# Reading a Binding Surface: An Antibody Fv on a Muconolactone Isomerase Domain Protein

## The surface being covered

The surface in question is a compact patch where several parts of the target meet. One helix presents Q28, L29, S32 and I33, and a second presents E79, K85 and A86. Beside them run a loop from P22 to D26, another loop from H87 to M89, and a strand carrying T90, F91 and S92. The patch mixes oily side chains (L29, I33, A86) with acidic ones (D26, E79) and a basic one (K85), so a binder has to satisfy both kinds of chemistry.

The target is a muconolactone isomerase domain-containing protein from Pseudomonadota. Every structure and every outcome below is a computer prediction, and none has been tested in the laboratory.

Target sequence: MAHTTSMPATPTTKILAIGTFPPGTDMQLVQSILPTEVRETAQLYLGGAIDQWYSLQDQPGVVFILNMTDVSQAHEMLEELPLGKAHLMTFSLLPIGPLKPLSKLF

The binder is an antibody Fv, with a heavy-chain and a light-chain variable domain. Residues are numbered sequentially along each chain.

Starting design: VH: EVQLVESGGGLVQPGGSLRLSCAASGYTFSDYIMHWVRQAPGKGLEWVGYNYAEYDYTNYNEKFKGRFTISSDKSKNTAYLQMNSLRAEDTAVYYCSRLIPRRGLDYWGQGTLVTVSS VL: DIQMTQSPSSLSASVGDRVTITCRASQAIQSYLAWYQQKPGKAPKLLIYSASTLQTGVPSRFSGSGSGTDFTLTISSLQPEDFATYYCQELYTIFPTFGQGTKVEIK

This is the structural model for those sequences.
């Protein structure tokens, strides 16, 4: 029987997305697409879908903090970017929110 | 209606050249990668290469580099496969097919036969 | 490069039989696998994508399963029109690799 009376209920408020390239990816094609990819990513930022964005430092790839809460919708949006359309970048998405232990302060 | 129609196949002698065409209709041609796949008589499917017209990009199965050239003409919604220095083992039906990312090759042309023999 | 190995190379079965074809990838490809049906003299036809999702217009007797490296195509009740060669293909990378094919013959 689960302990339902003490669950730390915090909402999903953002989505963490990590974009990487599978082994064997055609990196020359990636370079051909990058100018368009950067432009469309910037449009998502200006439209408010992207809150924060980073390059991975140990490998080619990106990290986005998204102003979204629906993982399926976020994944569809990212797959419509040029690197997603070209079947080059793979995204892992994690819903995130306020630290659950904070709910115990009240 | 998405349609892909290959043409340009025929009989050619060893060492000869041939250009295949793949005419596309019913979708935005430049938005999708186009693959060329061949099938020798009685054999399985072999990937030849692809073109991504939006980015003027091509890549090839290493086996065919130097002999085959893939290109496209966006104004005609047509992909091309130029085959040079043809050998008997290049005898096959050649298909073009559209890639849907992560799904597969959802539309195929009917194929065009290339026969390389003396 | 990812290698795709199909089994068996050919099989014979009677109308109404349950038929199973397997495909093994040389490395994990998640669920990025497609199945194609090819009848003699015709182009291949996309049958299943994402390992288990039926393409529009494909009869429900066809099903696919698996993830990672091991995948299965099943025909629950073989029909005469299912005489064909079946191919798997990985879609984890942009460089499509096909299995060698499985020929299904009706007894």

In the starting model, heavy-chain Y50, Y57 and N59 hydrogen-bond to target D26, while heavy-chain Y52 lies against L29 and A86. Heavy-chain P101 rests on K85, and R102 reaches H87 and M89. The light chain meets H87 through L91, P22 through Y92 and D26 through F95. Each step below makes one edit to the incumbent, the best design so far.

## The D26 corner and the strand edge

What happens when heavy-chain Y57, in CDR-H2, loses its ring in the edit Y to V at position 57?

Result: the edit is predicted to destabilize the complex, and the starting design remains the incumbent. Y57 hydrogen-bonds to target D26 and also touches Q28 and L29; V57 keeps only L29. The binder shifts in the model, and heavy-chain Y50 loses its own bond to D26. New contacts to E76 and H75 appear elsewhere, evidently without making up the difference. A likely reason is that valine's side chain is nonpolar and cannot hydrogen-bond to an acid.

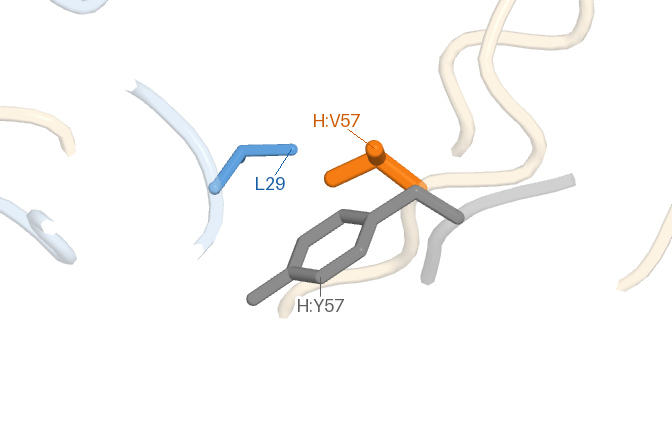
Heavy-chain Y57V, with the earlier binder laid onto the new pose: old side chain gray, new one orange, target residue L29 blue. In every panel, a dashed line is a polar contact in that particular model; the text counts only contacts that most of the models share.

Light-chain Q30 sits in CDR-L1 and has no steady contact with the target. What does Q to R at position 30 do?

Result: the modelled interface improves, and R30 is carried forward. The arginine side chain now hydrogen-bonds to the backbone of target F91. Nearby, light-chain Y92 gains contact with T90, and the backbone of T93 bonds to H87. The gain plausibly comes from a longer, polar side chain finding a partner where glutamine had none.

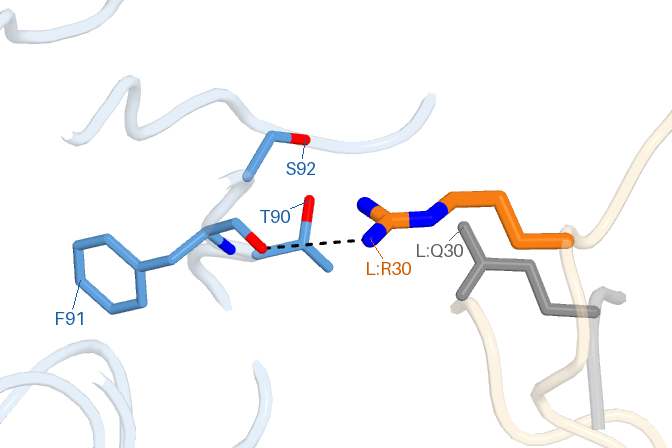
Light-chain Q30R beside target residues T90, F91 and S92.

## The H87 loop and its neighbors

Heavy-chain R102, in CDR-H3, is already positively charged. Does R to K at position 102, which keeps the charge, change anything?

Result: the new version ranks higher, and K102 joins the incumbent. Both residues touch target H87, bond to it through their own backbone, and reach the backbone of M89 with the side chain. Lysine adds a salt bridge to E79. Light-chain R30 also gains contacts with T90 and S92. Since both side chains are positive, charge alone cannot be the explanation; the added pairing with acidic E79 may be.

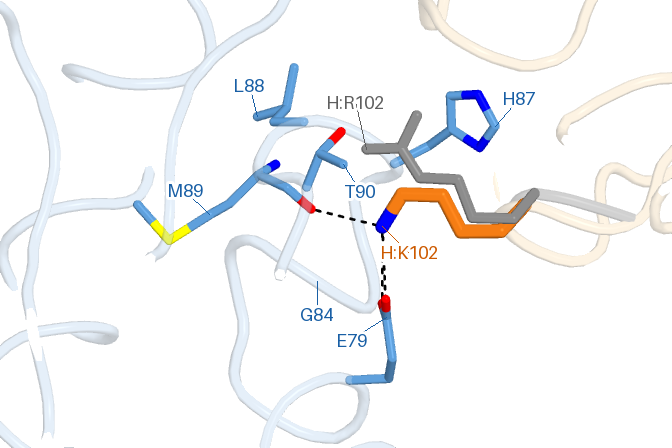
Heavy-chain R102K beside target residues E79, G84, H87, L88, M89 and T90.

Light-chain Y92 sits in CDR-L3. Does its hydroxyl matter? Y to F at position 92 removes it and keeps the ring.

Result: the predicted binding is essentially unchanged, so Y92 stays. Tyrosine and phenylalanine both rest against target P22. The hydroxyl makes no listed bond to the target, which fits its removal costing nothing noticeable.

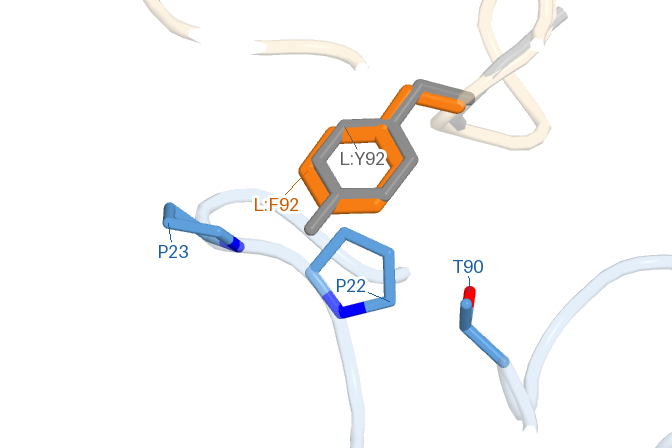
Light-chain Y92F beside target residues P22, P23 and T90.

Would a larger ring at the same place do more? The next edit is Y to W at position 92.

Result: the modelled interaction is neither clearly stronger nor clearly weaker, and the incumbent is kept. W92 touches target T90 as well as P22, but light-chain R30 gives up its own contact with T90. That exchange may be why the extra size brings no net gain.

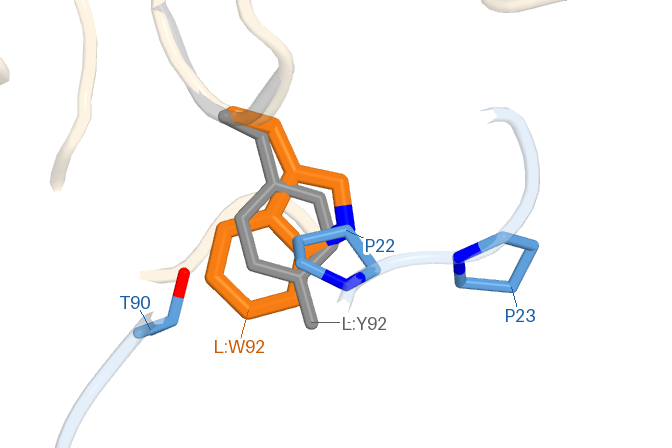
Light-chain Y92W beside target residues P22, P23 and T90.

Heavy-chain P101 is the CDR-H3 neighbor of K102. What follows from P to H at position 101?

Result: the complex is predicted to be strongly destabilized, and P101 stays. Proline lies against target K85 and H87; histidine keeps H87, drops K85 and turns toward T25 and L88. K102 loses both its salt bridge to E79 and its backbone bond to H87. The damage therefore appears to spread from the edited residue to the neighbor beside it.

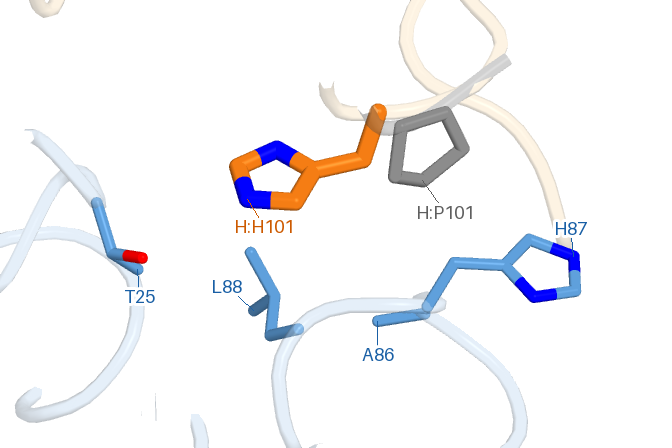
Heavy-chain P101H, with the earlier binder laid onto the new pose, beside target residues T25, A86, H87 and L88.

Light-chain F95, in CDR-L3, rests against target D26. Can F to W at position 95 add to that?

Result: the design ranks about level with the incumbent, which is left as it was. W95 still touches D26 and gains a hydrogen bond to the backbone of G24. The contacts do not explain why this extra bond brings no visible benefit.

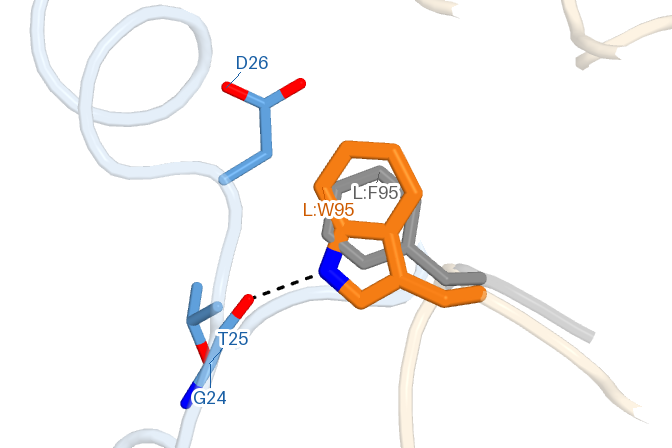
Light-chain F95W beside target residues G24, T25 and D26.

How much depends on the aromatic ring of light-chain Y32, in CDR-L1? The edit is Y to L at position 32.

Result: there is no clear predicted change, and Y32 is retained. Tyrosine lies against target T90, while leucine has only a faint contact there. This suggests that the T90 contact from position 32 contributes little.

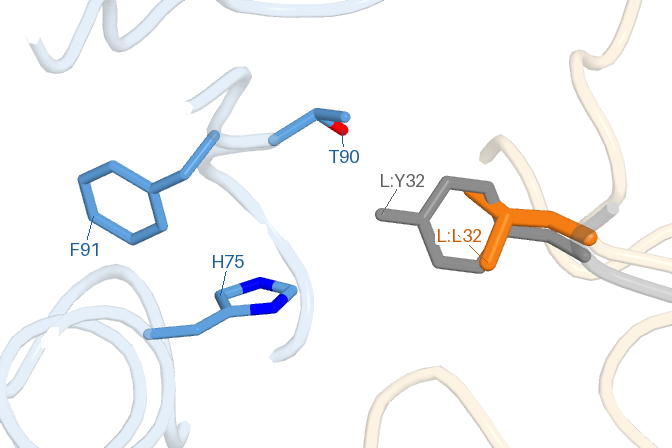
Light-chain Y32L beside target residues H75, T90 and F91.

## Return to D26, then the light-chain rim

Heavy-chain position 57 lost both its ring and its polarity when it became valine. What if it keeps both in a smaller form, Y to H?

Result: this edit is predicted to stabilize the complex, and H57 is carried forward. Histidine retains the whole listed set: the hydrogen bond to target D26 and the contacts with D26, Q28 and L29. Around it, heavy-chain Y55 gains L29 while Y50 loses it. A polar ring beside an acid is a sensible match, but the near-identical contacts do not show why histidine surpasses tyrosine.

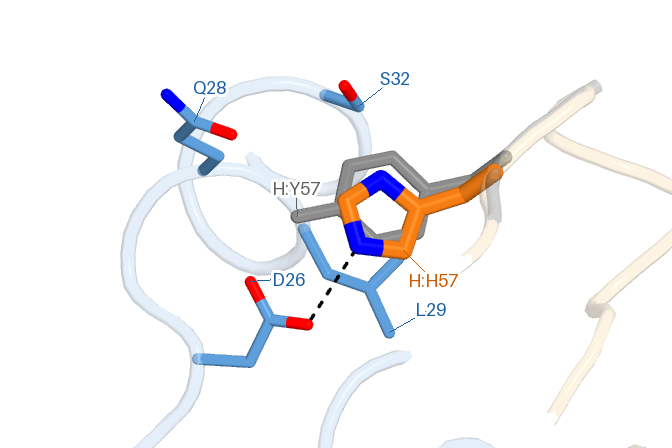
Heavy-chain Y57H beside target residues D26, Q28, L29 and S32.

Can light-chain position 92 carry a negative charge? The edit is Y to E.

Result: the modelled interface deteriorates, so Y92 stays. Tyrosine touches target P22 and T90; glutamate has only a slight contact with P22. Several heavy-chain contacts with A86, L29 and H87 also disappear, though Y50 regains L29. A charged, non-aromatic side chain is probably a poor substitute for a ring against proline.

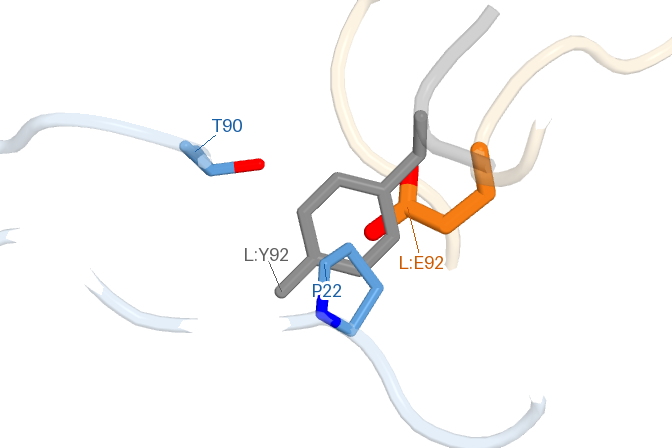
Light-chain Y92E beside target residues P22 and T90.

Next along CDR-L3 is light-chain T93. Does T to Y at position 93 help by adding a ring?

Result: the variant is predicted to bind worse, and T93 is kept. The tyrosine reaches target P22 and P23, but the backbone bond from position 93 to H87 is gone. The new ring contacts seem not to repay that loss, perhaps because the bulkier side chain displaces the loop.

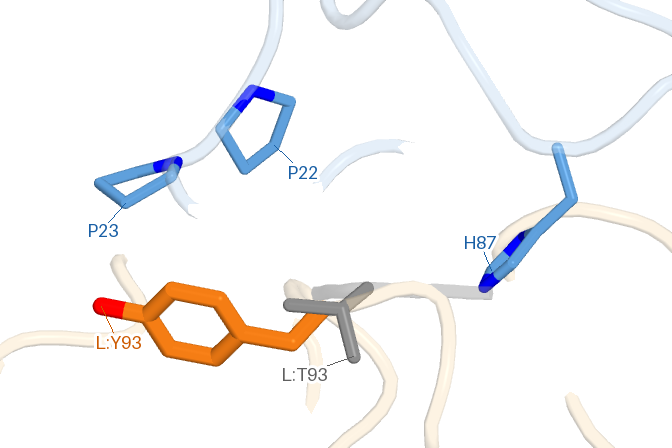
Light-chain T93Y beside target residues P22, P23 and H87.

What does light-chain I94 to P, also in CDR-L3, do to the same loop?

Result: the edited design ranks lower, and I94 stays. Isoleucine rests on target H87 and L88; proline touches T25 instead. Farther away, heavy-chain Y50 loses its bond to D26, Y52 loses L29 and H57 loses Q28. Both side chains are nonpolar, so the likelier problem is the altered fit rather than polarity.

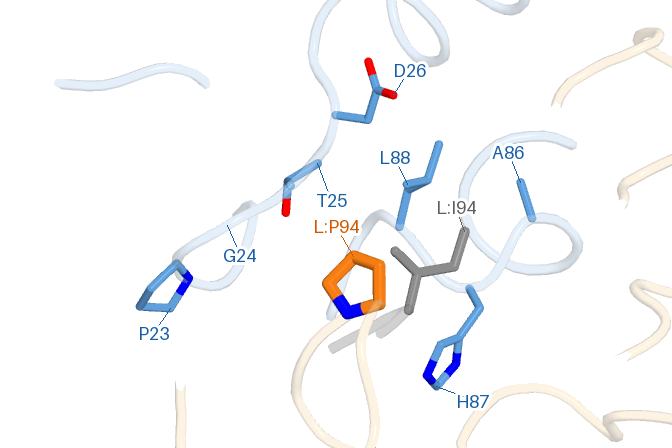
Light-chain I94P beside target residues P23, G24, T25, D26, A86, H87 and L88.

## The K85 ridge and the L29 pocket

Heavy-chain position 101 faces target K85 and H87. Will a small polar residue serve there, as in P to T?

Result: the modelled interaction gets much weaker, and the incumbent keeps P101. Threonine touches E79 but neither K85 nor H87. Heavy-chain Y55 also loses L29, and light-chain F95 loses D26. As with histidine, proline's paired contact is broken, which probably contributes to the drop.

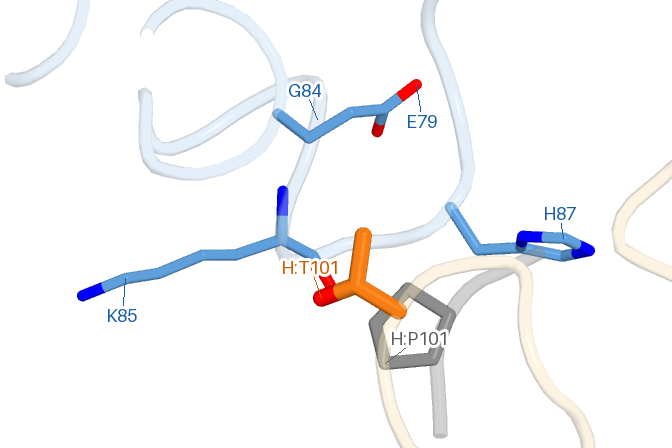
Heavy-chain P101T beside target residues E79, G84, K85 and H87.

Heavy-chain Y52, in CDR-H2, lies against target L29 and A86. Can a short polar side chain replace it, through Y to N at position 52?

Result: the edit is predicted to bind far worse, so Y52 remains. Asparagine loses L29 and has only a trace of contact with A86. Nearby, Y50 loses its bond to D26, Y55 loses L29 and H57 no longer rests on D26. A small polar group is likely a poor filler for an oily surface.

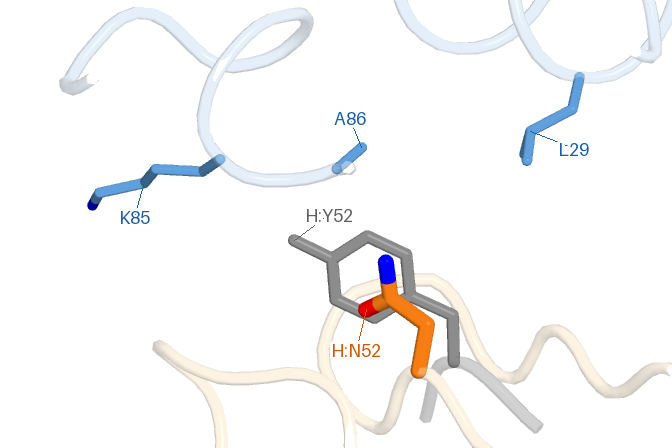
Heavy-chain Y52N beside target residues L29, K85 and A86.

Glutamate at light-chain position 92 brought a charge. Does an uncharged polar residue, Y to Q, avoid the problem?

Result: the complex is again predicted to be destabilized, and Y92 is retained. Glutamine still rests on target P22 but loses T90, while heavy-chain Y50 gains L29. Because neutral glutamine also falls short, charge is not needed to explain the loss; the missing ring is a plausible common cause.

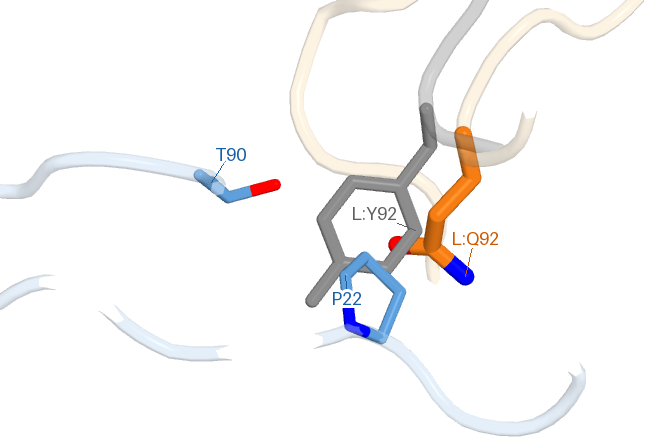
Light-chain Y92Q beside target residues P22 and T90.

Could a long, charged side chain at heavy-chain position 101 find an acidic partner? The edit is P to R.

Result: the modelled interface deteriorates severely, and P101 stays. Arginine does form a salt bridge with target E80, touches K85 and bonds to H87 through its backbone. Yet K102 loses its salt bridge to E79, and light-chain R30 loses its bond to the backbone of F91. One new charge pair appears unable to offset the disruption around it.

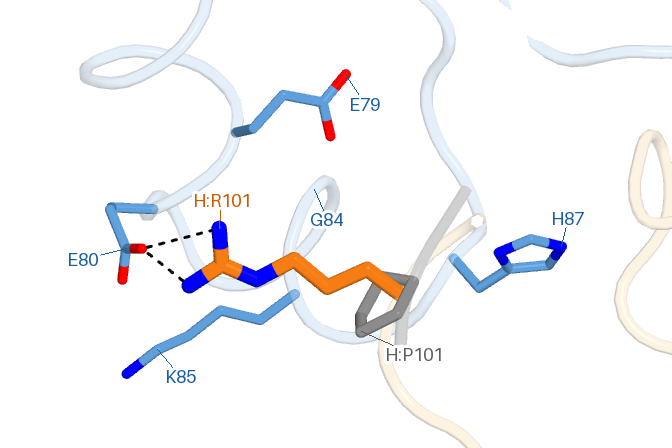
Heavy-chain P101R beside target residues E79, E80, G84, K85 and H87.

Light-chain L91, in CDR-L3, touches target H87 and bonds to it through its backbone. What does L to D at position 91 change?

Result: the edited complex is predicted to bind better, and D91 enters the incumbent. The backbone bond to H87 remains, and a further hydrogen bond to H87 appears. Heavy-chain Y50 also gains L29 and K102 gains T90, although light-chain I94 loses H87. An acidic side chain plausibly suits histidine better than an oily one does.

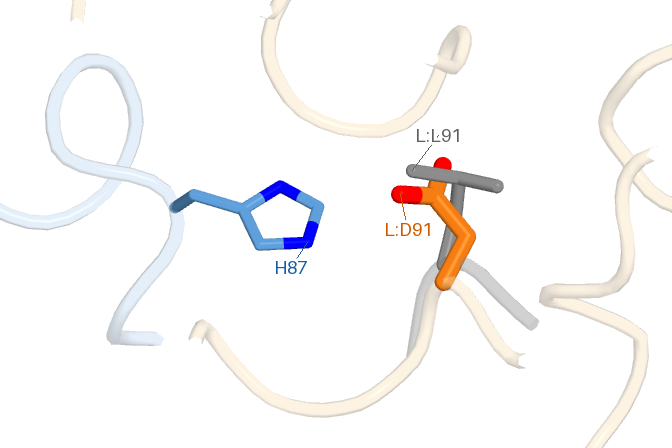
Light-chain L91D beside target residue H87.

Heavy-chain L99, in CDR-H3, also rests on target H87. Is there room for a ring, in L to F at position 99?

Result: the change is predicted to destabilize the complex markedly, and L99 is kept. Phenylalanine still touches H87, but P101 loses H87, and K102 loses both its salt bridge to E79 and its backbone bond to H87. The larger side chain may crowd its CDR-H3 neighbors.

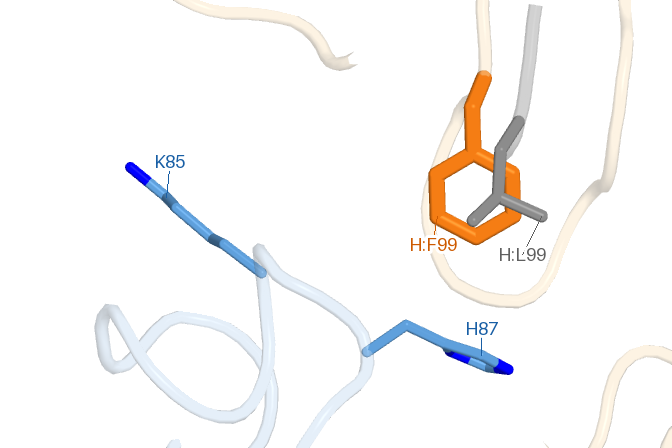
Heavy-chain L99F beside target residues K85 and H87.

## What this target wants from a binder

The overall best design carries light-chain R30 and D91 with heavy-chain K102 and H57, and it ranks far above the starting design in the predictions.

Final design: VH: EVQLVESGGGLVQPGGSLRLSCAASGYTFSDYIMHWVRQAPGKGLEWVGYNYAEYDHTNYNEKFKGRFTISSDKSKNTAYLQMNSLRAEDTAVYYCSRLIPKRGLDYWGQGTLVTVSS VL: DIQMTQSPSSLSASVGDRVTITCRASQAIRSYLAWYQQKPGKAPKLLIYSASTLQTGVPSRFSGSGSGTDFTLTISSLQPEDFATYYCQEDYTIFPTFGQGTKVEIK

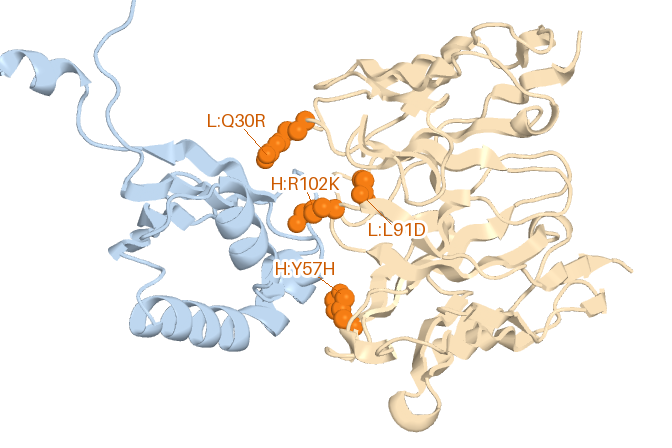
The whole final complex, target pale blue and binder pale orange, with side chains that differ from the start shown as orange spheres.

The predictions favor a polar ring at heavy-chain position 57, where tyrosine and histidine both bond to D26 and valine does not. Beside it, position 52 favors a tyrosine over L29 and A86 rather than a small polar residue. Y50 and N59 also reach D26 in the final model, but neither was varied.

In CDR-H3, the predictions favor proline at 101, where histidine, threonine and arginine all fare far worse, and lysine at 102, where it can pair with E79. Leucine is preferred to phenylalanine at 99. This loop is best treated as a unit, since edits at 99 and 101 can cost K102 its contacts.

On the light chain, arginine at 30 suits the exposed backbone of F91, and aspartate at 91 suits H87. Position 92 wants an aromatic ring against P22: tyrosine, phenylalanine and tryptophan rank alike, while glutamate and glutamine rank lower. Threonine at 93 and isoleucine at 94 are favored over the single alternative tried at each. Positions 32 and 95 look tolerant, though each was also tested only once.

What to avoid, on this evidence, is trading a contact that holds the loops in place for a new one nearby. Several edits gain a contact and still rank lower, so a new bond is best judged together with what its neighbors lose.